# Mutating a nanobody against an ABM domain-containing protein

A tryptophan stands out on one helix of the target, an ABM domain-containing protein, offering a broad aromatic face beside nearby glutamates. Another helical stretch, rich in alanine and dotted with aspartates, supplies much of the remaining site.

Target sequence: MSILSHARFTASEGQTESFERIIAELAARAIAEPGTLMYRFFRGTPGTYAVIEQYADAEAAQAHQAANADLLAQIDGCTKEVSITLHGPVGPEIREWAQQAPNVTLFEEPI

Starting binder, a 113-residue nanobody: EVQLVESGGGVVQPGGSLRLSCVASRIDVSKYAWAWYRQTPGNQRDWLATIMIDGTTKYADSVKGRFTVSRDNAKNTVYLQMNSLRPEDTALYYCRDVQWGYWGQGTLVTVSS

A model of the two together, with the target as the first chain:
Amino acid sequence: MSILSHARFTASEGQTESFERIIAELAARAIAEPGTLMYRFFRGTPGTYAVIEQYADAEAAQAHQAANADLLAQIDGCTKEVSITLHGPVGPEIREWAQQAPNVTLFEEPI
Amino acid sequence: EVQLVESGGGVVQPGGSLRLSCVASRIDVSKYAWAWYRQTPGNQRDWLATIMIDGTTKYADSVKGRFTVSRDNAKNTVYLQMNSLRPEDTALYYCRDVQWGYWGQGTLVTVSS
Repeated sequence: MSILSHARFTASEGQTESFERIIAELAARAIAEPGTLMYRFFRGTPGTYAVIEQYADAEAAQAHQAANADLLAQIDGCTKEVSITLHGPVGPEIREWAQQAPNVTLFEEPI
Repeated sequence: EVQLVESGGGVVQPGGSLRLSCVASRIDVSKYAWAWYRQTPGNQRDWLATIMIDGTTKYADSVKGRFTVSRDNAKNTVYLQMNSLRPEDTALYYCRDVQWGYWGQGTLVTVSS
């Protein structure tokens, strides 16, 4: 059963050009990952962005993070705020993390 | 609970060197990528360096050639060696795991004559 993630970003002041350059590279890498089923960025109001992600399972979600750690660290350096909503059976490691992270909301059980 | 403790900051003259340490508890340094950041008051934090799981390193242009990120898996510790320090390197320095995004409290580096 797949994992769905919605992340919303506010880029740091003056950093939108850098932010957009990094996410373009990240999206290009993500589509080549076998466990990453969807990975799409959208622009909101100026300086705001959303990404919609789908992973085959929790292992695939963690593999995406590991493979792109360089770009994700750089995104963190240009991000003022981020919020994340996770959906699906994320497993115990992601669940424990989400329960301790105030900017993360988790919905594990499908209807 | 995961705990990251940065240390090794202090006051140093321009051109000097410092080695920062980030000791991790309840998270295995060898399993994740790690990054260093710095922040001055009233400003956003800046990414400086990343060490990947496989040992590959990446650096921001502002510190390339002067800073080196490394780790010692046996000590569960990540390091930032800072050489040729400049007054603009004055900041609070943080380590962070890239997978889960835990933060420490930071260690202060002051570069002044």

Every structure and binding effect here comes from computation, not measurement. Numbering is sequential along each chain, not by an antibody scheme, and residues belong to the binder unless marked as the target's. Each mutant is made from and compared with the incumbent, the best design so far, and its mutations carry forward only if it takes that place.

## M52W, I53L and W100L

Q: In CDR2, M52 rests on target A69 and D70, and I53 grazes target A66. In CDR3, W100 lies against target Q62, E93, I94 and W97. What happens when all three change?

A: Predicted affinity falls sharply, and the binder cannot be placed reliably. Crowding at 52 or losing the ring at 100 could contribute, but their effects cannot be separated.

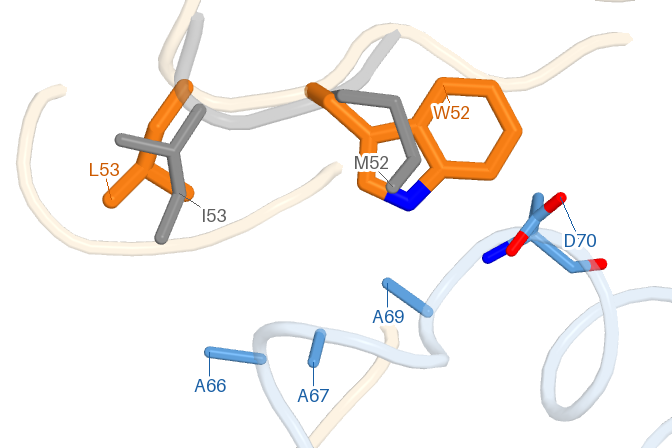
M52W and I53L overlaid on the incumbent's pose near target A66, A69 and D70, with old side chains gray, new ones orange and target residues blue. Throughout, dashed lines are the polar contacts of just the one model drawn; the description keeps to bonds found in a majority of the models.

## W100F

Q: Besides its side-chain contacts, W100 hydrogen-bonds through its backbone to target W97. How does a smaller aromatic fare?

A: It comes out ahead in the prediction and becomes the incumbent. F100 gives up target Q62 but keeps the other contacts. R26 gains a salt bridge to target E96, Y32 a hydrogen bond to target E93, and I53 closer contact with target A66. The compact ring may let neighboring loops settle closer.

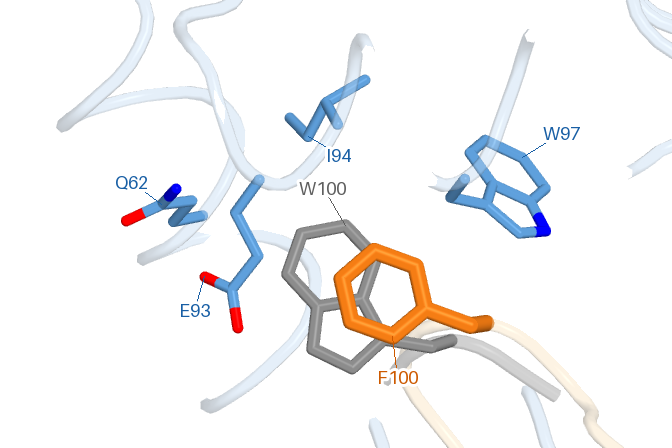
W100F with target Q62, E93, I94 and W97.

## Y102W

Q: Y102 in CDR3 leans on target W97. What does a larger ring do here?

A: It is expected to hurt badly, and no dependable binding arrangement emerges. The bulkier indole may not fit where tyrosine does.

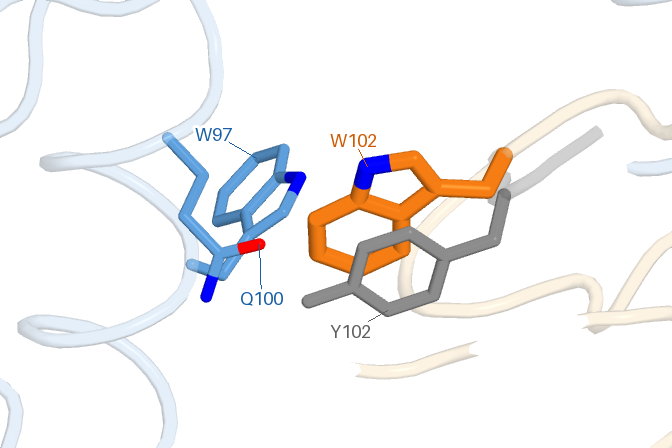
Y102W overlaid on the incumbent's pose near target W97 and Q100.

## R26N, K58L and V98K

Q: R26 in CDR1 pairs with target E96, K58 in CDR2 pairs with target D70 near target R29, and V98 in CDR3 touches target A69. What follows from redistributing positive charge?

A: The mutant is predicted to bind far more weakly, with its position uncertain. Removing salt bridges and setting lysine against a nonpolar patch are both plausible costs.

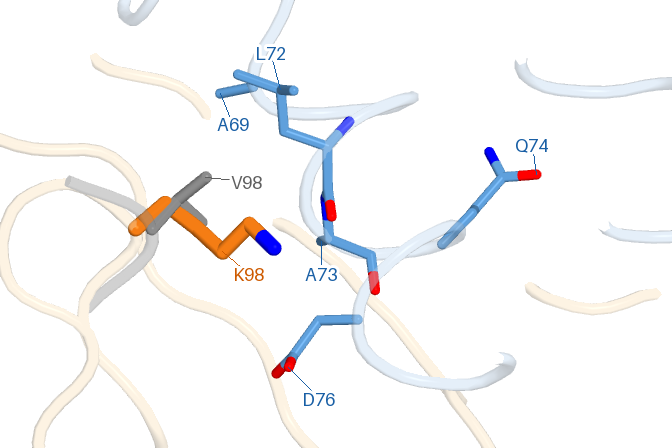
V98K overlaid on the incumbent's pose near target A69, L72 and A73.

## I53V, V98L and Q99L

Q: I53 contacts target A66, V98 meets target A69, and Q99 in CDR3 lies against target Q65. How does this set of aliphatic replacements compare?

A: It comes out far behind in the prediction. Without a trustworthy model of the complex, contacts cannot say which mutation is responsible.

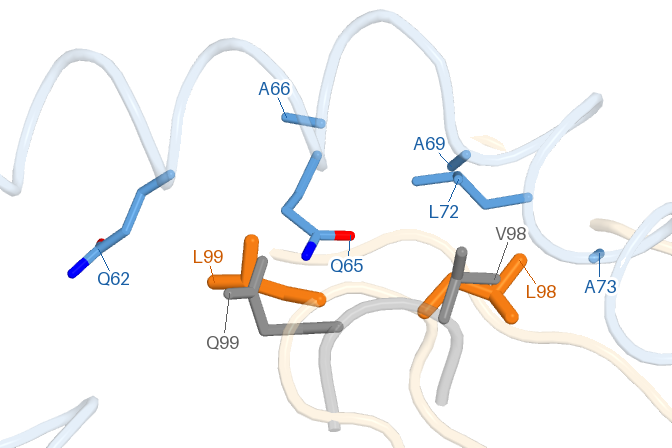
V98L and Q99L with target Q65, A66, A69 and L72.

## F100M

Q: F100 sits against target E93, I94 and W97. What if flexible methionine replaces the ring?

A: Predicted affinity drops steeply. Of those partners, M100 keeps only target W97, without the backbone hydrogen bond. The polar links from R26 and Y32 vanish, although Q99 and Y102 gain contacts. A rigid ring probably braces this arrangement better.

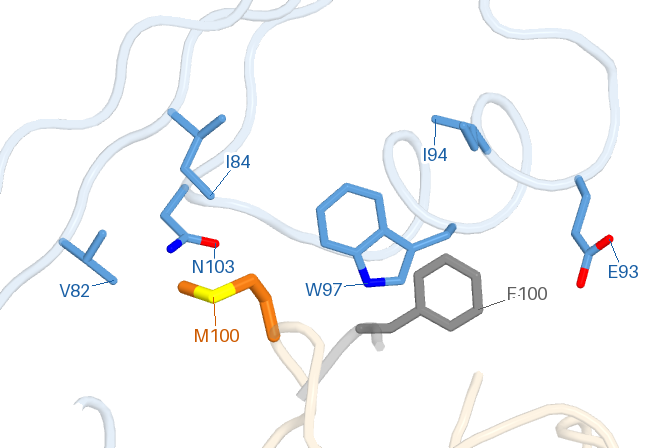
F100M with target E93, I94 and W97.

## Y102E

Q: Y102 offers an aromatic surface to target W97. What is the effect of an acid in its place?

A: Much weaker binding is predicted, with no clear docking position. Glutamate lacks the ring, and its charge may be unwelcome near an already acidic helix.

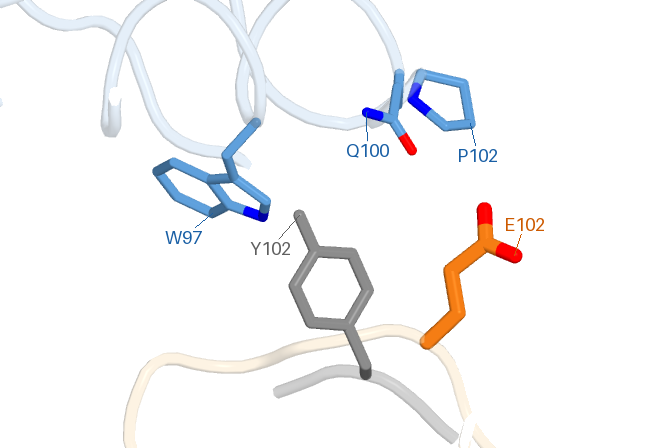
Y102E overlaid on the incumbent's pose near target W97, Q100 and P102.

## T50K

Q: T50 in CDR2 touches target D70. How does lysine fare beside that aspartate?

A: It is expected to hurt greatly, and the complex becomes uncertain. Opposite charges need suitable geometry to pair: lysine may be too long here, and K58 already engages that aspartate.

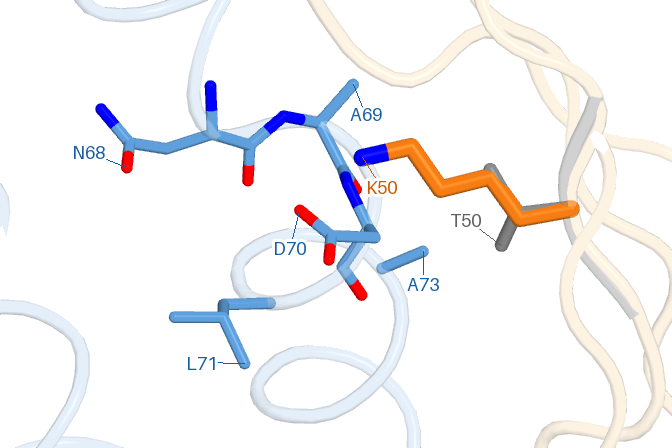
T50K overlaid on the incumbent's pose near target A69, D70 and A73.

## F100H

Q: F100 presents a nonpolar ring to target E93, I94 and W97. What about a smaller, polar ring?

A: Histidine lands well behind in the prediction. H100 contacts target W97 and Q100, and Y102 reaches target P102, but R26, Y32 and I53 lose interactions. A ring alone seems insufficient without enough hydrophobic surface.

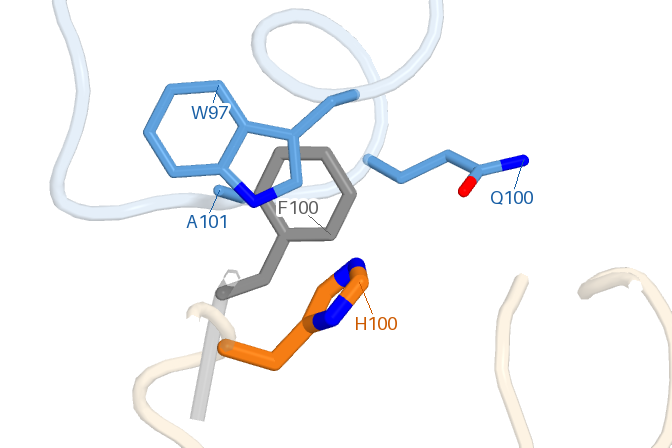
F100H with target W97, Q100 and A101, the old binder overlaid on the new pose.

## Y32T

Q: Y32 in CDR1 hydrogen-bonds to target E93. What happens with a hydroxyl on a shorter side chain?

A: Predicted affinity falls a long way, and the binder's placement is unresolved. Threonine probably lacks the reach and bulk of tyrosine.

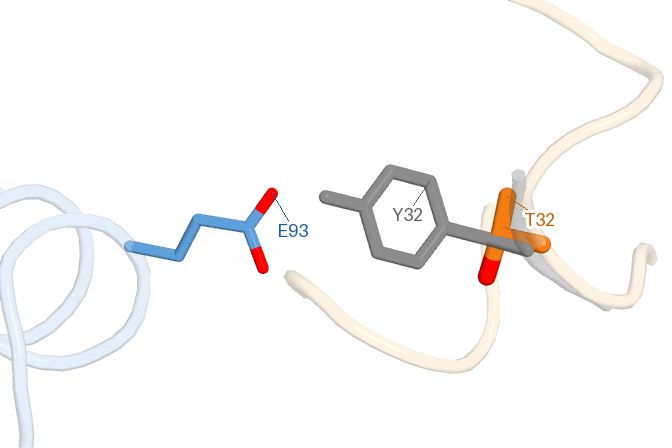
Y32T with target E93.

## F100Y

Q: The F100 ring touches target E93 as well as target I94 and W97. What does adding a hydroxyl do?

A: The mutant is predicted to bind more weakly, though the loss is smaller than with methionine or histidine. Y100 hydrogen-bonds to target E93 but loses target I94 and the backbone bond to target W97, while R26 loses its salt bridge. The new bond apparently does not repay those costs.

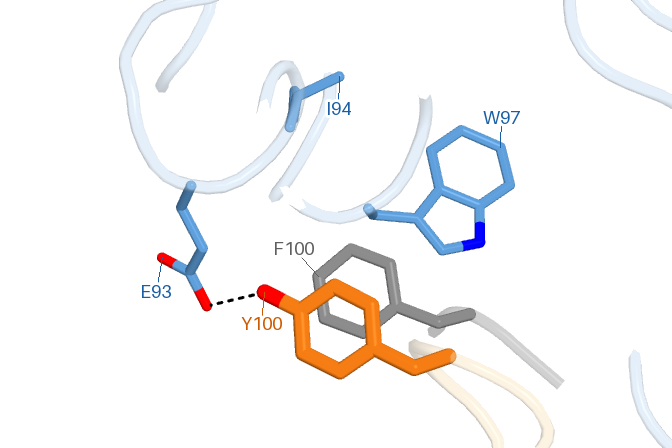
F100Y with target E93, I94 and W97.

## M52R, Q99N and F100Y

Q: M52 covers target A69 and D70, Q99 meets target Q65, and F100 adjoins target E93, I94 and W97. How does the tyrosine fare in this company?

A: The combination trails far behind in the prediction, without a credible bound arrangement. F100Y alone costs less, suggesting that M52R, Q99N or both add to the penalty.

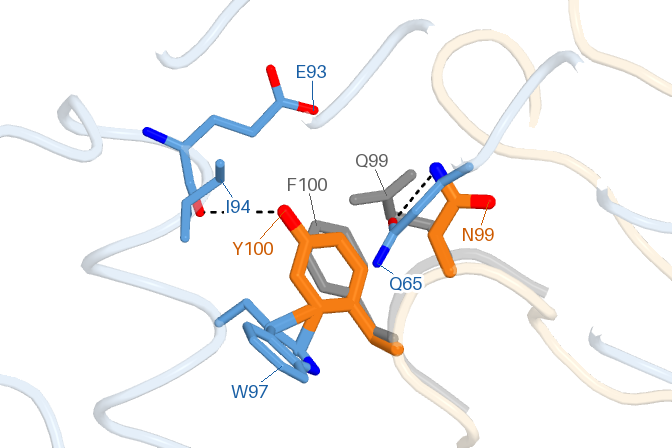
F100Y and Q99N with target Q65, E93, I94 and W97.

## R96P

Q: R96, at the base of CDR3, forms a salt bridge with target D76. What does proline do here?

A: Predicted affinity plunges, leaving no reliable complex. Proline cannot make the salt bridge and may also distort the entry into the loop.

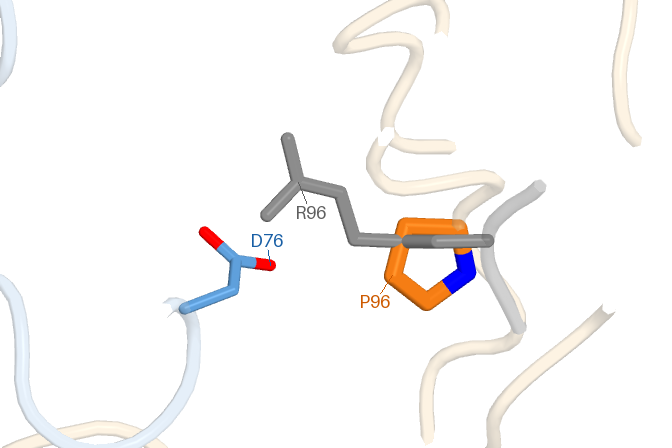
R96P overlaid on the incumbent's pose near target D76.

## R26T, K31H and F100L

Q: R26 pairs with target E96, K31 in CDR1 brushes target E93, and F100 contacts target E93, I94 and W97. What comes of less charge and an aliphatic residue at 100?

A: Together they are expected to hurt severely, and the docking is uncertain. Weaker attraction to the glutamates and loss of the ring may both matter.

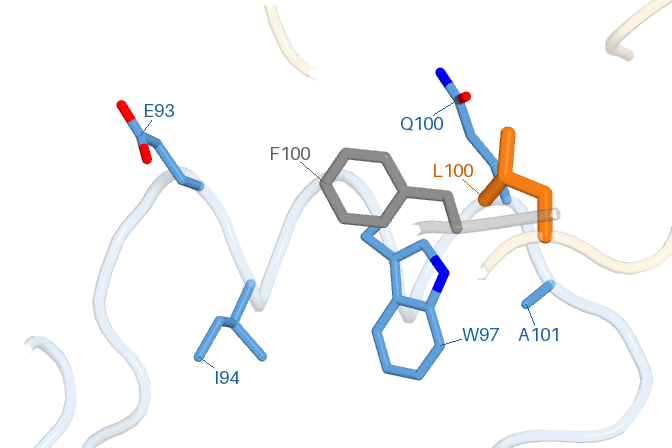
F100L with target E93, I94 and W97.

## K31L, R96L and Y102N

Q: K31 skims target E93, R96 pairs with target D76, and Y102 rests on target W97. How does replacing all three turn out?

A: Binding is predicted to be far weaker, with no settled orientation. As with R96P, the missing salt bridge is a suspect, but this mutant does not isolate it.

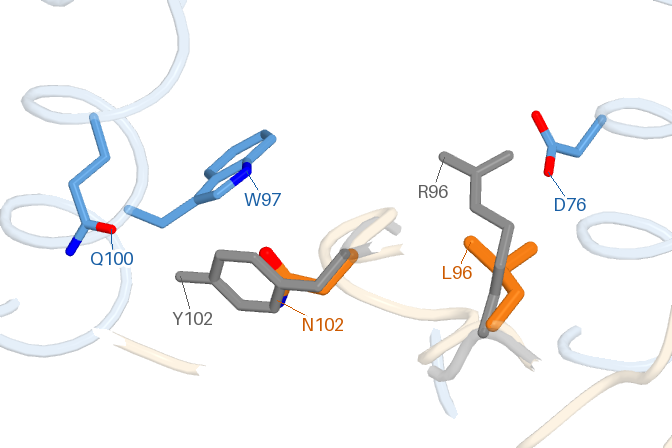
R96L and Y102N overlaid on the incumbent's pose near target D76, W97 and Q100.

## Q99N

Q: Q99 lies against target Q65 and hydrogen-bonds to it through the backbone. What does shortening the side chain by one carbon do?

A: Predicted affinity falls heavily, and no convincing complex results. The contacts do not explain so large an effect; asparagine may favor a different loop shape.

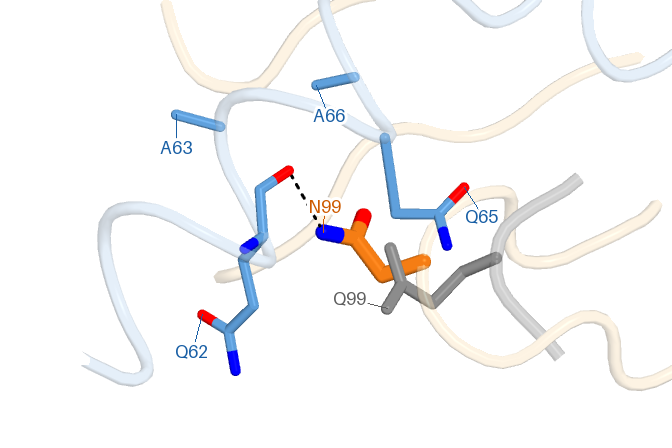
Q99N with target Q62, A63, Q65 and A66.

## Q99P

Q: Q99 engages target Q65 through close contact and a backbone hydrogen bond. What happens when proline constrains that backbone?

A: Predicted affinity rises greatly, making this mutant the incumbent. P99 nestles against target Q65, L72 and W97, and its backbone now bonds to target W97. F100 occupies a different, largely hydrophobic pocket formed by target F9, I75, D76, V82 and I84.

K31 takes over the salt bridge to target E96 from R26, Y32 trades its bond to target E93 for contact with target W97, and framework Q44 eases away from target S12. Proline probably favors a CDR3 shape that reaches the pocket.

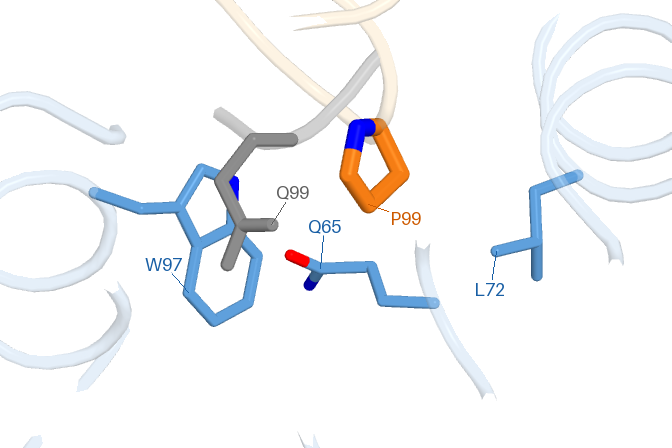
Q99P with target Q65, L72 and W97, the old binder overlaid on the new pose.

## I53L, F100W and Y102N

Q: I53 grazes target A66, F100 sits among target F9, I75, D76, V82 and I84, and Y102 now touches target P102. What does restoring tryptophan alongside the other mutations do?

A: The mutant is predicted to bind more tightly and becomes the incumbent. W100 keeps the same pocket partners, L53 and N102 touch the target only lightly, Q44 closes on target S12 again, and V98 loses target L72. Tryptophan may suit this pocket better than its original surroundings, but no single mutation can take the credit.

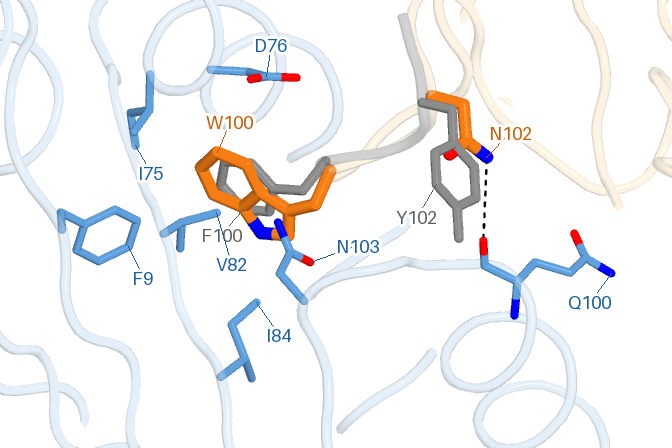
F100W and Y102N with target F9, I75, D76, V82, I84 and Q100.

## R26K, A35I and K58E

Q: In CDR1, R26 brushes target Q100 and A35 just reaches target A73. K58 pairs with target D70 but lies near positively charged target R29. How do these mutations, including a charge reversal, compare?

A: They come out far behind in the prediction, with the binder's position in doubt. Repulsion from target D70 may outweigh any attraction to target R29, and I35 could add crowding.

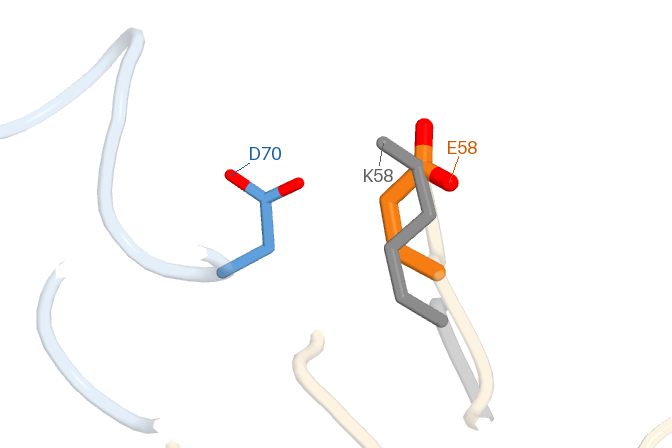
K58E with target D70.

## What this target wants from a binder

The best design carries I53L, Q99P and Y102N, with position 100 back to tryptophan. It is predicted to bind far more tightly than the start, and its interface is modelled with confidence.

Final sequence: EVQLVESGGGVVQPGGSLRLSCVASRIDVSKYAWAWYRQTPGNQRDWLATIMLDGTTKYADSVKGRFTVSRDNAKNTVYLQMNSLRPEDTALYYCRDVPWGNWGQGTLVTVSS

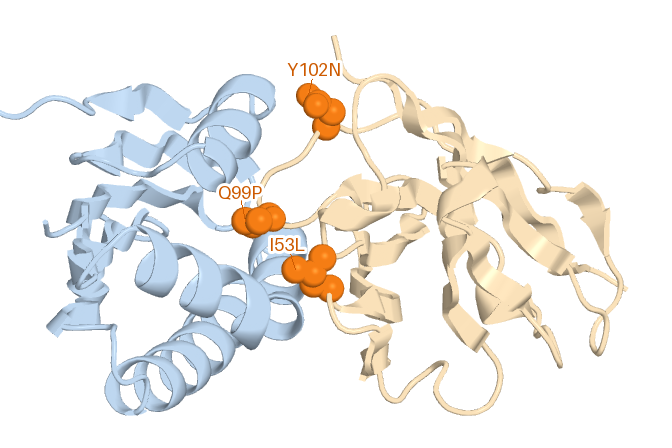
The whole final complex, with the target pale blue, the binder pale orange and side chains that differ from the start as orange spheres.

The predictions favor an interface centered on CDR3. Proline at 99, against target L72 and W97, gives the largest gain from a single mutation. Position 100 suits a large hydrophobic aromatic: phenylalanine does best beside Q99, while with P99 either phenylalanine or tryptophan reaches the pocket around target F9, I75, V82 and I84.

Around that core, the favored design matches positive side chains to the target's acids: R96 to target D76, K58 to target D70, and K31 to target E96. It keeps aromatic Y32 against target W97, framework Y37 and W47 around target A73, and uncharged T50, M52 and V98 along the helix bearing target A69 and D70. Several of these are supported only by modelled contacts or combined mutations.

The predictions argue against lysine at 50, threonine at 32, proline at 96, asparagine at 99, flexible or polar replacements at 100, and tryptophan or glutamate at 102. Those results all precede Q99P, however, and a side chain's value can change once its loop moves.